Target, Pogseptimavirus phosphohydrolase: MKKEKLAELVARGAHKGQKYGGYDYDYHLEMVVGMARFLYPESPKLGLILQGCWLHDVVEDTDLSLDDLRDMGFHHEVVKAVSLVTKDEKYVKDKHFLYLASIAQDNLAFKVKVADTMANLQQNVREGNYSGVRKYTIQLKELHEAKSQRSTHV

Starting minibinder: NRKRREEEIEEIEFARPFLRVLFQIIRELKQKISRENEKKSPEDVKENREEASEIFSDFEEVIRSFRRTLREVRREIRRQ

Predicted structure:
């Protein structure tokens, strides 16, 4: 089985019963994956990007751990990207900048997070949720600012 | 060093899809606001447009920052 298909099946199974607004969580996953296909159609790492997109919330929102992903045989770059996009929500109020900065240091995590952010932004526009539109527009700006700062640390 | 340059080249190559999606989202936002304003009084439309202008300013900041980054990447490649 291709690892992209495995990532899809794992994510759909792990998020079963979860919601994204009025939709099943699969709707959100499909939007993020579709966004990444549109943004990065010629990337030689598109397959890894899509795996990261399918799996991006499984550690944060389900019982799966990073070790579970390793045991399933996912590539270390995918596991690292999932690790970087996973928030430690209990203890992080003032660490939002550090979270985005750590993501920006990794090319795969960054591409996954941009796709996720743009998918959420688009959905909030469609729903007319303008506080959400502002949230994700600001996050997109912050991601690119963090990416810029990475390049100055040569 | 080679890995950093490959990432810089990739960023330039993917700029068009990123901006295309962003402008499509902006277009959808404008259409959404326009449809909502068709159901509102002139006073409510004015308020809604003022609130929307803050959102569009946020988008302009994203575009400006992204284009600045692209110019810096292009300049760095030329110095090679």

All structures and binding outcomes here are computed predictions; none comes from a measurement.

## Candidate 1

Q: What does D58Q do in the binder's second helix?

A: Predicted binding is unchanged, so the starting design remains the baseline. Asp58 forms a salt bridge with target Arg134 and touches Thr137, whereas neutral Gln58 rests against target Ile138. The bridge appears dispensable.

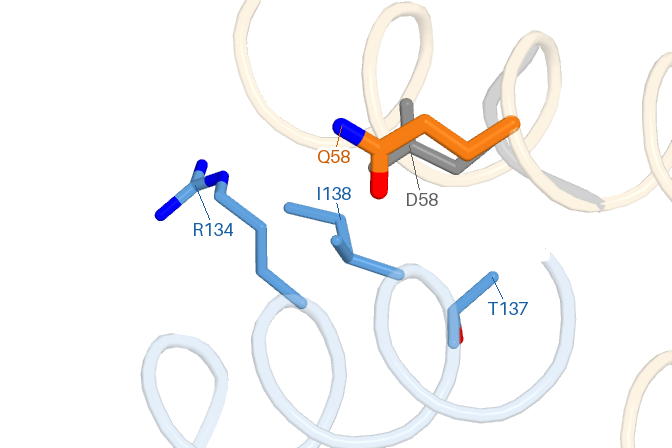
D58Q, with the old side chain gray, the new one orange, and target Arg134, Thr137 and Ile138 blue. In every panel, a dashed line is a polar contact in that particular model; only those that persist from model to model count as bonds in the text.

## Candidate 2

Q: How does E54R, a charge reversal in helix 2, fare?

A: It leaves predicted binding about the same. A salt bridge with target Arg134 gives way to neighboring positive charges, which these flexible side chains may be able to accommodate.

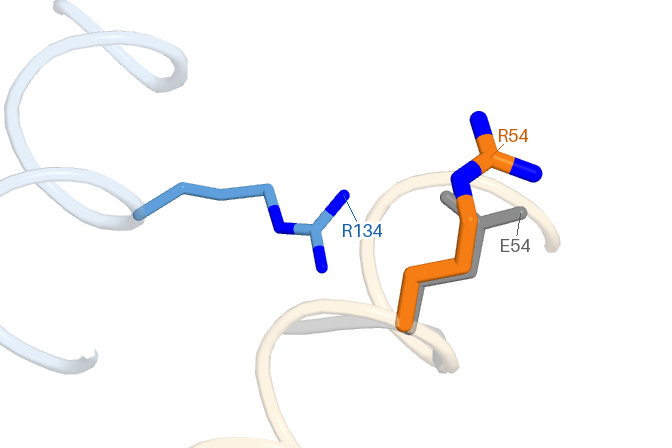
E54R beside target Arg134.

## Candidate 3

Q: What if D58E lengthens the binder's acidic side chain?

A: Predicted binding holds steady. Glu58 bridges to target Lys141 instead of Arg134, keeps Thr137 and reaches Ile138. Binder Glu54 and Ile55 also let go of Arg134, so gains and losses may cancel.

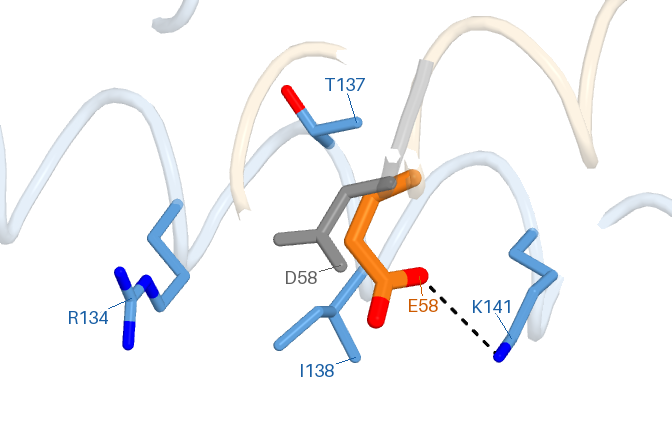
D58E with target Arg134, Thr137, Ile138 and Lys141.

## Candidate 4

Q: What follows from I25K+E36Q in helix 1?

A: Predicted binding is greatly reduced. In the baseline, Ile25 nestles against target Leu121 and Gln122, and Glu36 hydrogen-bonds to target Tyr130. The candidate cannot be placed reliably, so its contacts are unknown. Burying lysine's charge is a plausible cause, but neither change is tested alone.

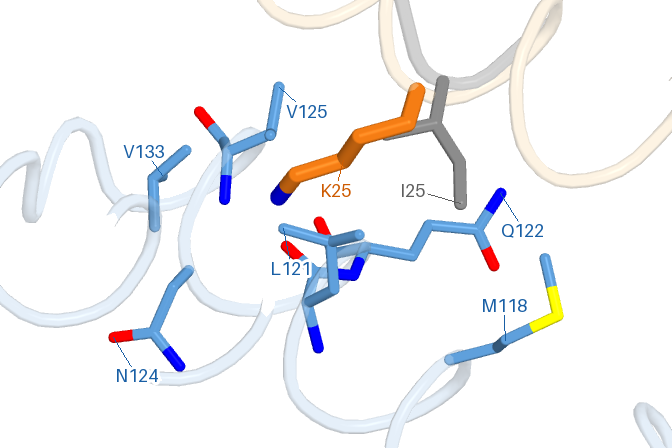
I25K laid onto the baseline pose, near target Leu121, Gln122 and Val125.

## Candidate 5

Q: What does E7S do early in helix 1?

A: Predicted binding is unchanged. Glu7 touches target Asn107 and pairs with Arg150, while the short serine only grazes Asn107. This salt bridge seems to contribute little.

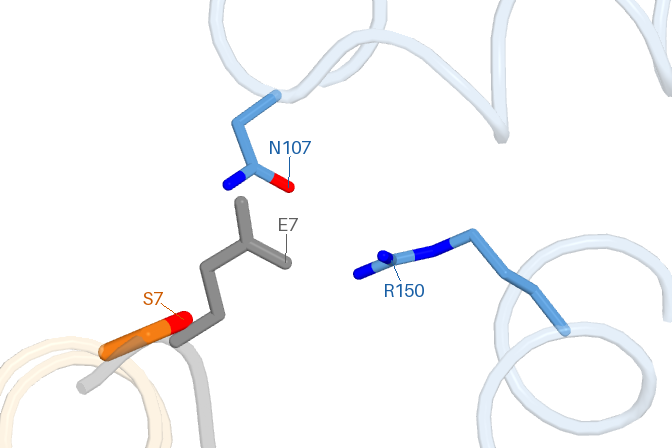
E7S with target Asn107 and Arg150.

## Candidate 6

Q: F14I+F66Q removes an aromatic ring from each binder helix. What happens?

A: Predicted binding stays level. Ile14 keeps target Tyr40 but loses Ser43 and Lys111, and Gln66 replaces packing against target His144 with a hydrogen bond. Neither ring looks essential.

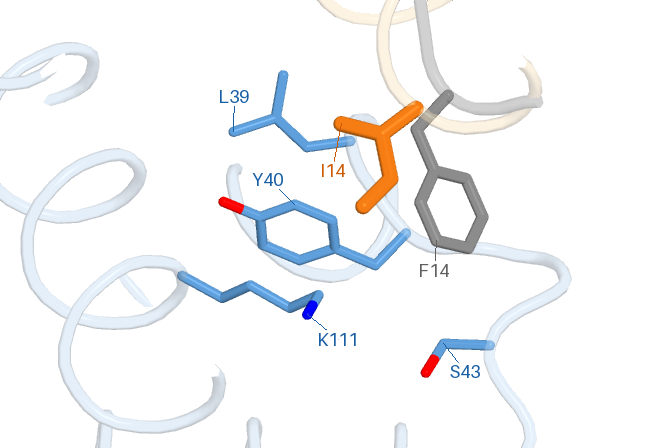
F14I near target Tyr40, Ser43 and Lys111.

## Candidate 7

Q: How does E7R+F66M compare with the baseline?

A: The two are comparable in predicted binding. Arg7 gives up target Asn107 and Arg150, while flexible Met66 stays against target His144. That histidine gains hydrogen bonds from helix 2 and loses binder Phe18, perhaps an even trade.

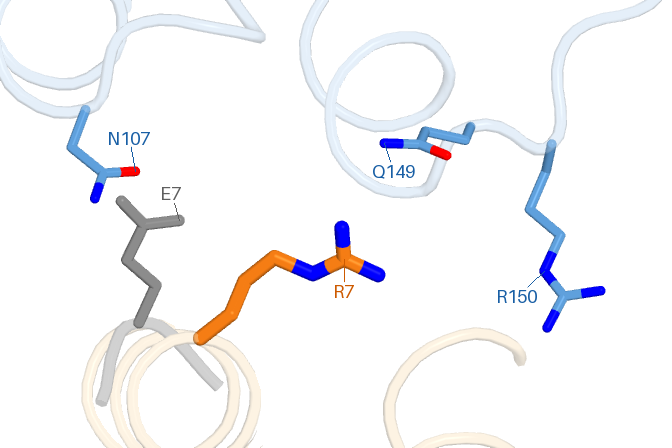
E7R near target Asn107, Gln149 and Arg150.

## Candidate 8

Q: What is the effect of V62W in helix 2?

A: Predicted binding is reduced. Val62 fits among target Thr137, Leu140 and Lys141. Tryptophan exchanges Thr137 for His144, and binder Ile55 loses target Arg134. The large ring may be too bulky to let the helix sit as before.

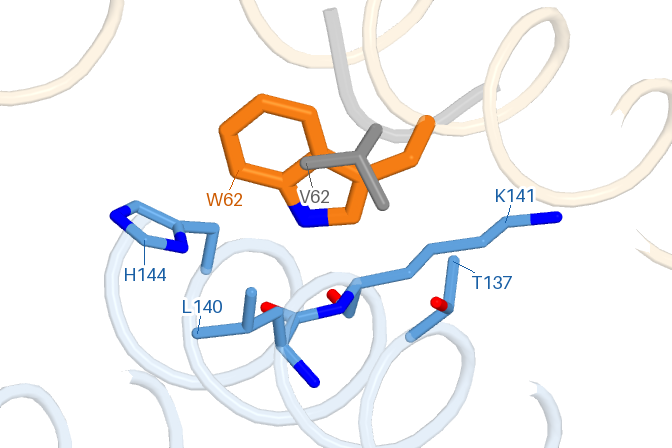
V62W among target Thr137, Leu140, Lys141 and His144.

## Candidate 9

Q: What comes of shortening helix 1 side chains with E7D+R20G?

A: Predicted binding is unchanged. Asp7 still pairs with target Arg150 and now hydrogen-bonds to Asn107. Gly20 loses the arginine's contact with target Phe38, apparently at little cost.

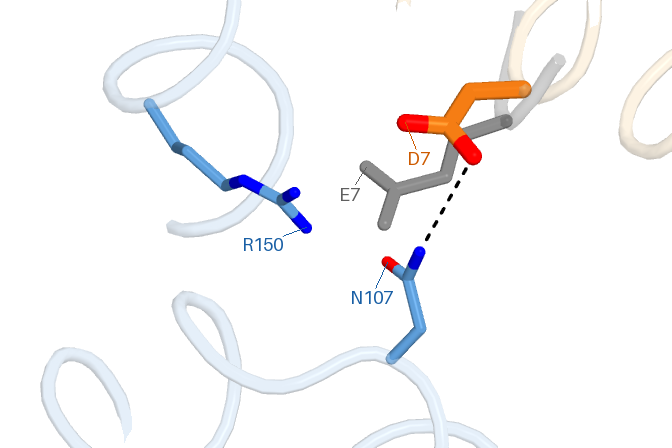
E7D with target Asn107 and Arg150.

## Candidate 10

Q: How does K32R, in helix 1, turn out?

A: There is no real shift in predicted binding. Arginine preserves lysine's charge and its hydrogen bond to the backbone of target Arg126. An added contact with target Gly128 brings no evident benefit.

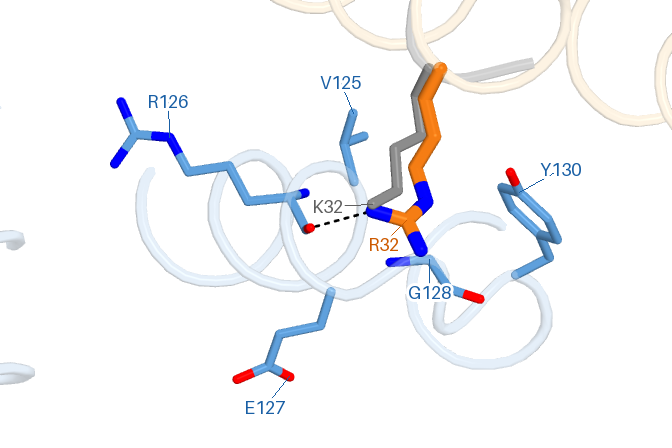
K32R near target Arg126, Glu127 and Gly128.

## Candidate 11

Q: What happens with L22R, midway along helix 1?

A: Predicted binding is sharply reduced. Leu22 lies against target Met118, and the arginine version has no dependable modelled placement. This hydrophobic patch probably cannot accept a long, charged side chain.

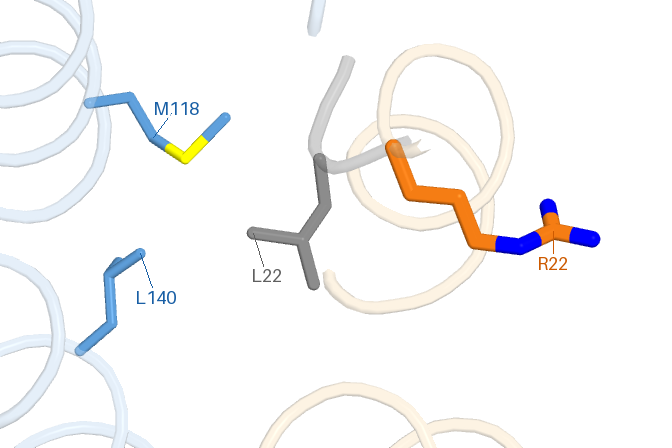
L22R with target Met118 and Leu140.

## Candidate 12

Q: Where does E11D+V21E, in helix 1, leave the design?

A: Predicted binding is about the same. Glu11 only brushes target Lys147, whereas Asp11 forms a salt bridge with it. Glu21 keeps valine's contacts with target Met35, Phe38 and Leu39 but loses Met118. Its carbon stem may pack while its charge stays exposed, or the new bridge may offset a cost.

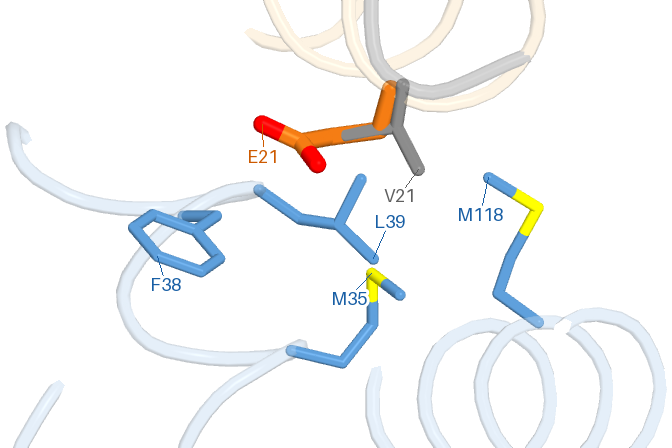
V21E among target Met35, Phe38, Leu39 and Met118.

## Candidate 13

Q: What if E54T removes a charge from helix 2?

A: Predicted binding is unchanged. Threonine touches target Arg134 without the former salt bridge. Together with E54R, this suggests that position 54 needs no acid.

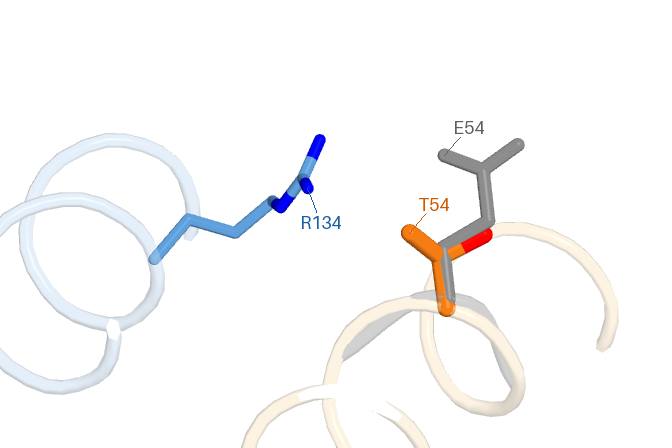
E54T beside target Arg134.

## Candidate 14

Q: What does a hydrophobic substitution in helix 2, D58L, do?

A: Predicted binding is improved, and this candidate becomes the baseline. Leu58 gives up the bridge to target Arg134 and lies against Thr137 and Ile138, while binder Ser65 gains hydrogen bonds to target His144. Glutamine and glutamate also reach Ile138 without benefit, so the gain likely comes from covering it with a nonpolar side chain.

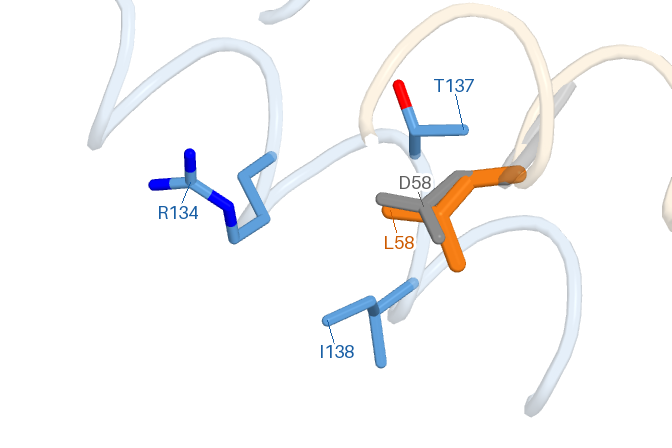
D58L with target Arg134, Thr137 and Ile138.

## Candidate 15

Q: With Leu58 in place, how does F18Y in helix 1 fare?

A: Predicted binding holds level. Phe18 touches target Met118 and Leu140. Tyrosine keeps Met118, loses Leu140, adds Leu39 and Val114, and hydrogen-bonds to His144. Binder Ser65 loses its bonds to that histidine, possibly cancelling any gain.

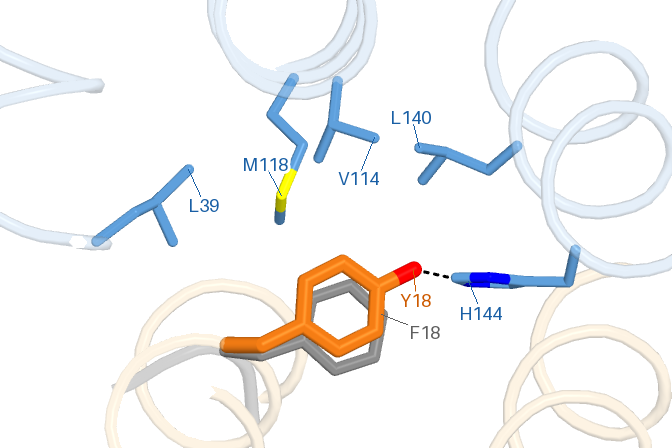
F18Y among target Leu39, Val114, Met118, Leu140 and His144.

## Candidate 16

Q: What results from E7D+E28W in helix 1?

A: This pair reduces predicted binding. Asp7 loses the salt bridge to target Arg150, and Trp28 trades the bridge to target Arg126 for contact with Gln122. Since E7D is tolerated in candidate 9, tryptophan is the likelier cause, though the baseline differs and neither change is isolated.

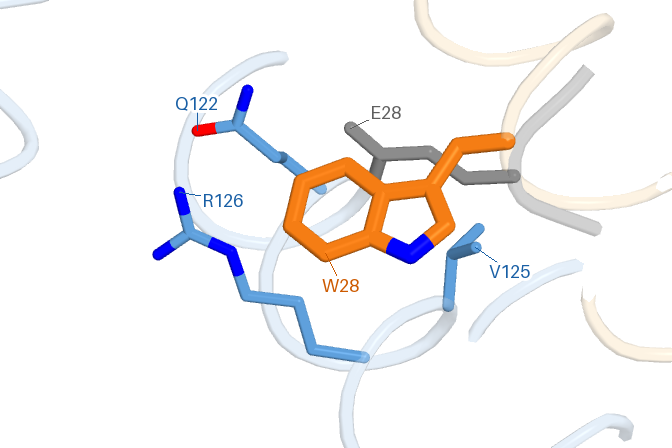
E28W near target Gln122, Val125 and Arg126.

## Candidate 17

Q: What happens when P17N replaces the proline in helix 1?

A: Predicted binding is unchanged. Pro17 touches target Phe38 and Leu39; asparagine keeps Leu39 and hydrogen-bonds to its backbone. Binder Glu7 and Glu10 lose their salt bridges, which may offset the new bond.

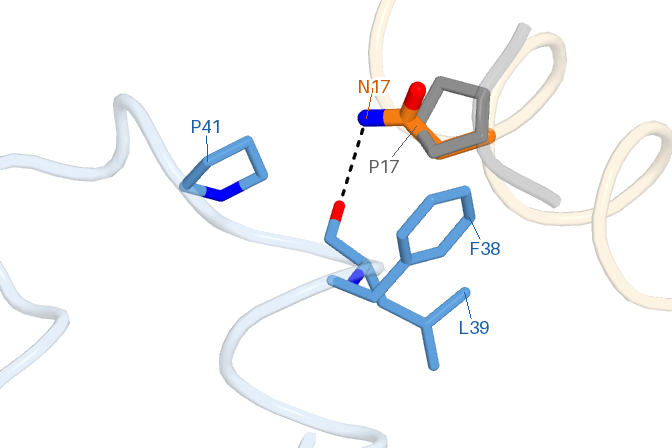
P17N with target Phe38, Leu39 and Pro41.

## Candidate 18

Q: How does E7K+L58M, with a change in each helix, compare?

A: Predicted binding is reduced. Lys7 loses the bridge to target Arg150 and only skims Asn107. Met58 keeps target Ile138 but shifts from Thr137 to Arg134. Earlier tolerance at position 7 hints that methionine fits less well than branched leucine, but the effects cannot be separated.

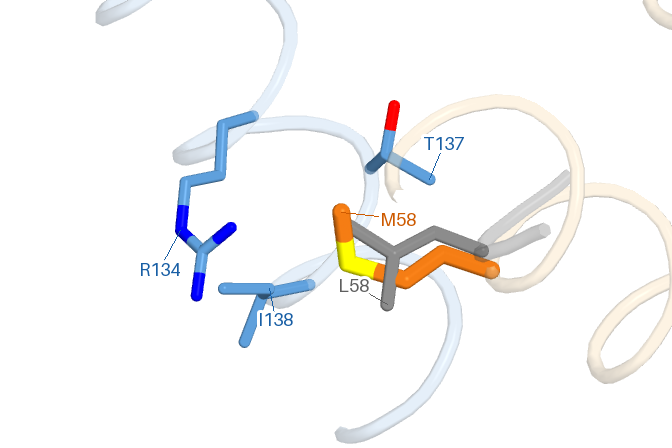
L58M with target Arg134, Thr137 and Ile138.

## Candidate 19

Q: What does I25L+A52V do across the two helices?

A: Predicted binding is improved, and both changes are kept. Leu25 retains target Leu121 and Gln122 and adds Val125. Val52 reaches target Tyr130, where alanine makes no lasting contact. Fuller hydrophobic packing may explain the gain, though neither change can take sole credit. It comes despite binder Glu28 losing its bridge to target Arg126.

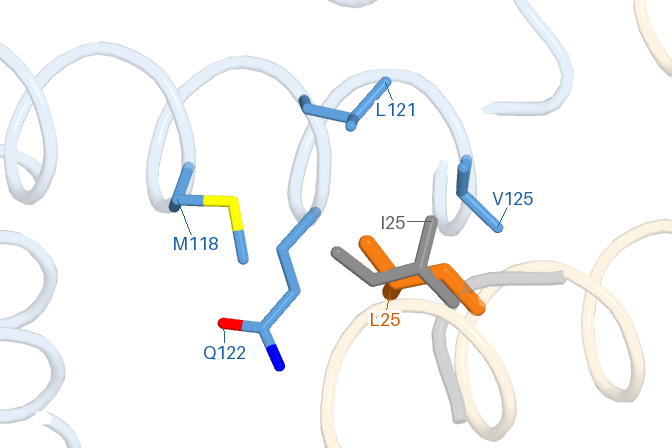
I25L among target Met118, Leu121, Gln122 and Val125.

## What the predictions favor

The best design overall carries I25L+A52V+D58L: NRKRREEEIEEIEFARPFLRVLFQLIRELKQKISRENEKKSPEDVKENREEVSEIFSLFEEVIRSFRRTLREVRREIRRQ

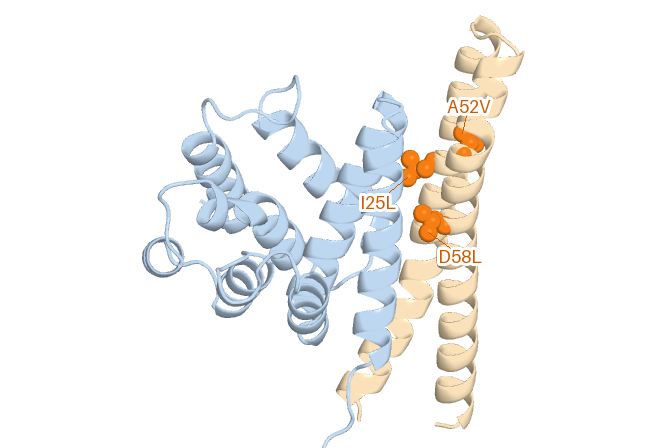
The final complex, with the target pale blue, the binder pale orange, and the side chains changed by I25L+A52V+D58L as orange spheres.

The predictions favor nonpolar side chains of moderate size against the target's helices. Binder Phe18, Leu22, Leu25 and Leu29 cover target Met118, Leu121, Val125 and Leu140. On helix 2, Val52 and Ile55 meet target Tyr130, while Leu58, Phe59 and Val62 follow the target from Val133 to Lys141. Leucine at 58 is the best-supported single choice; Leu25 and Val52 are supported as a pair.

Individual salt bridges from binder positions 7 and 54 appear optional, and positions 14, 17, 20, 21 and 66 tolerate the substitutions tried. The predictions argue against arginine at 22 and tryptophan at 62. Less certainly, because each comes with another change, they also disfavor lysine at 25, tryptophan at 28 and methionine in place of Leu58.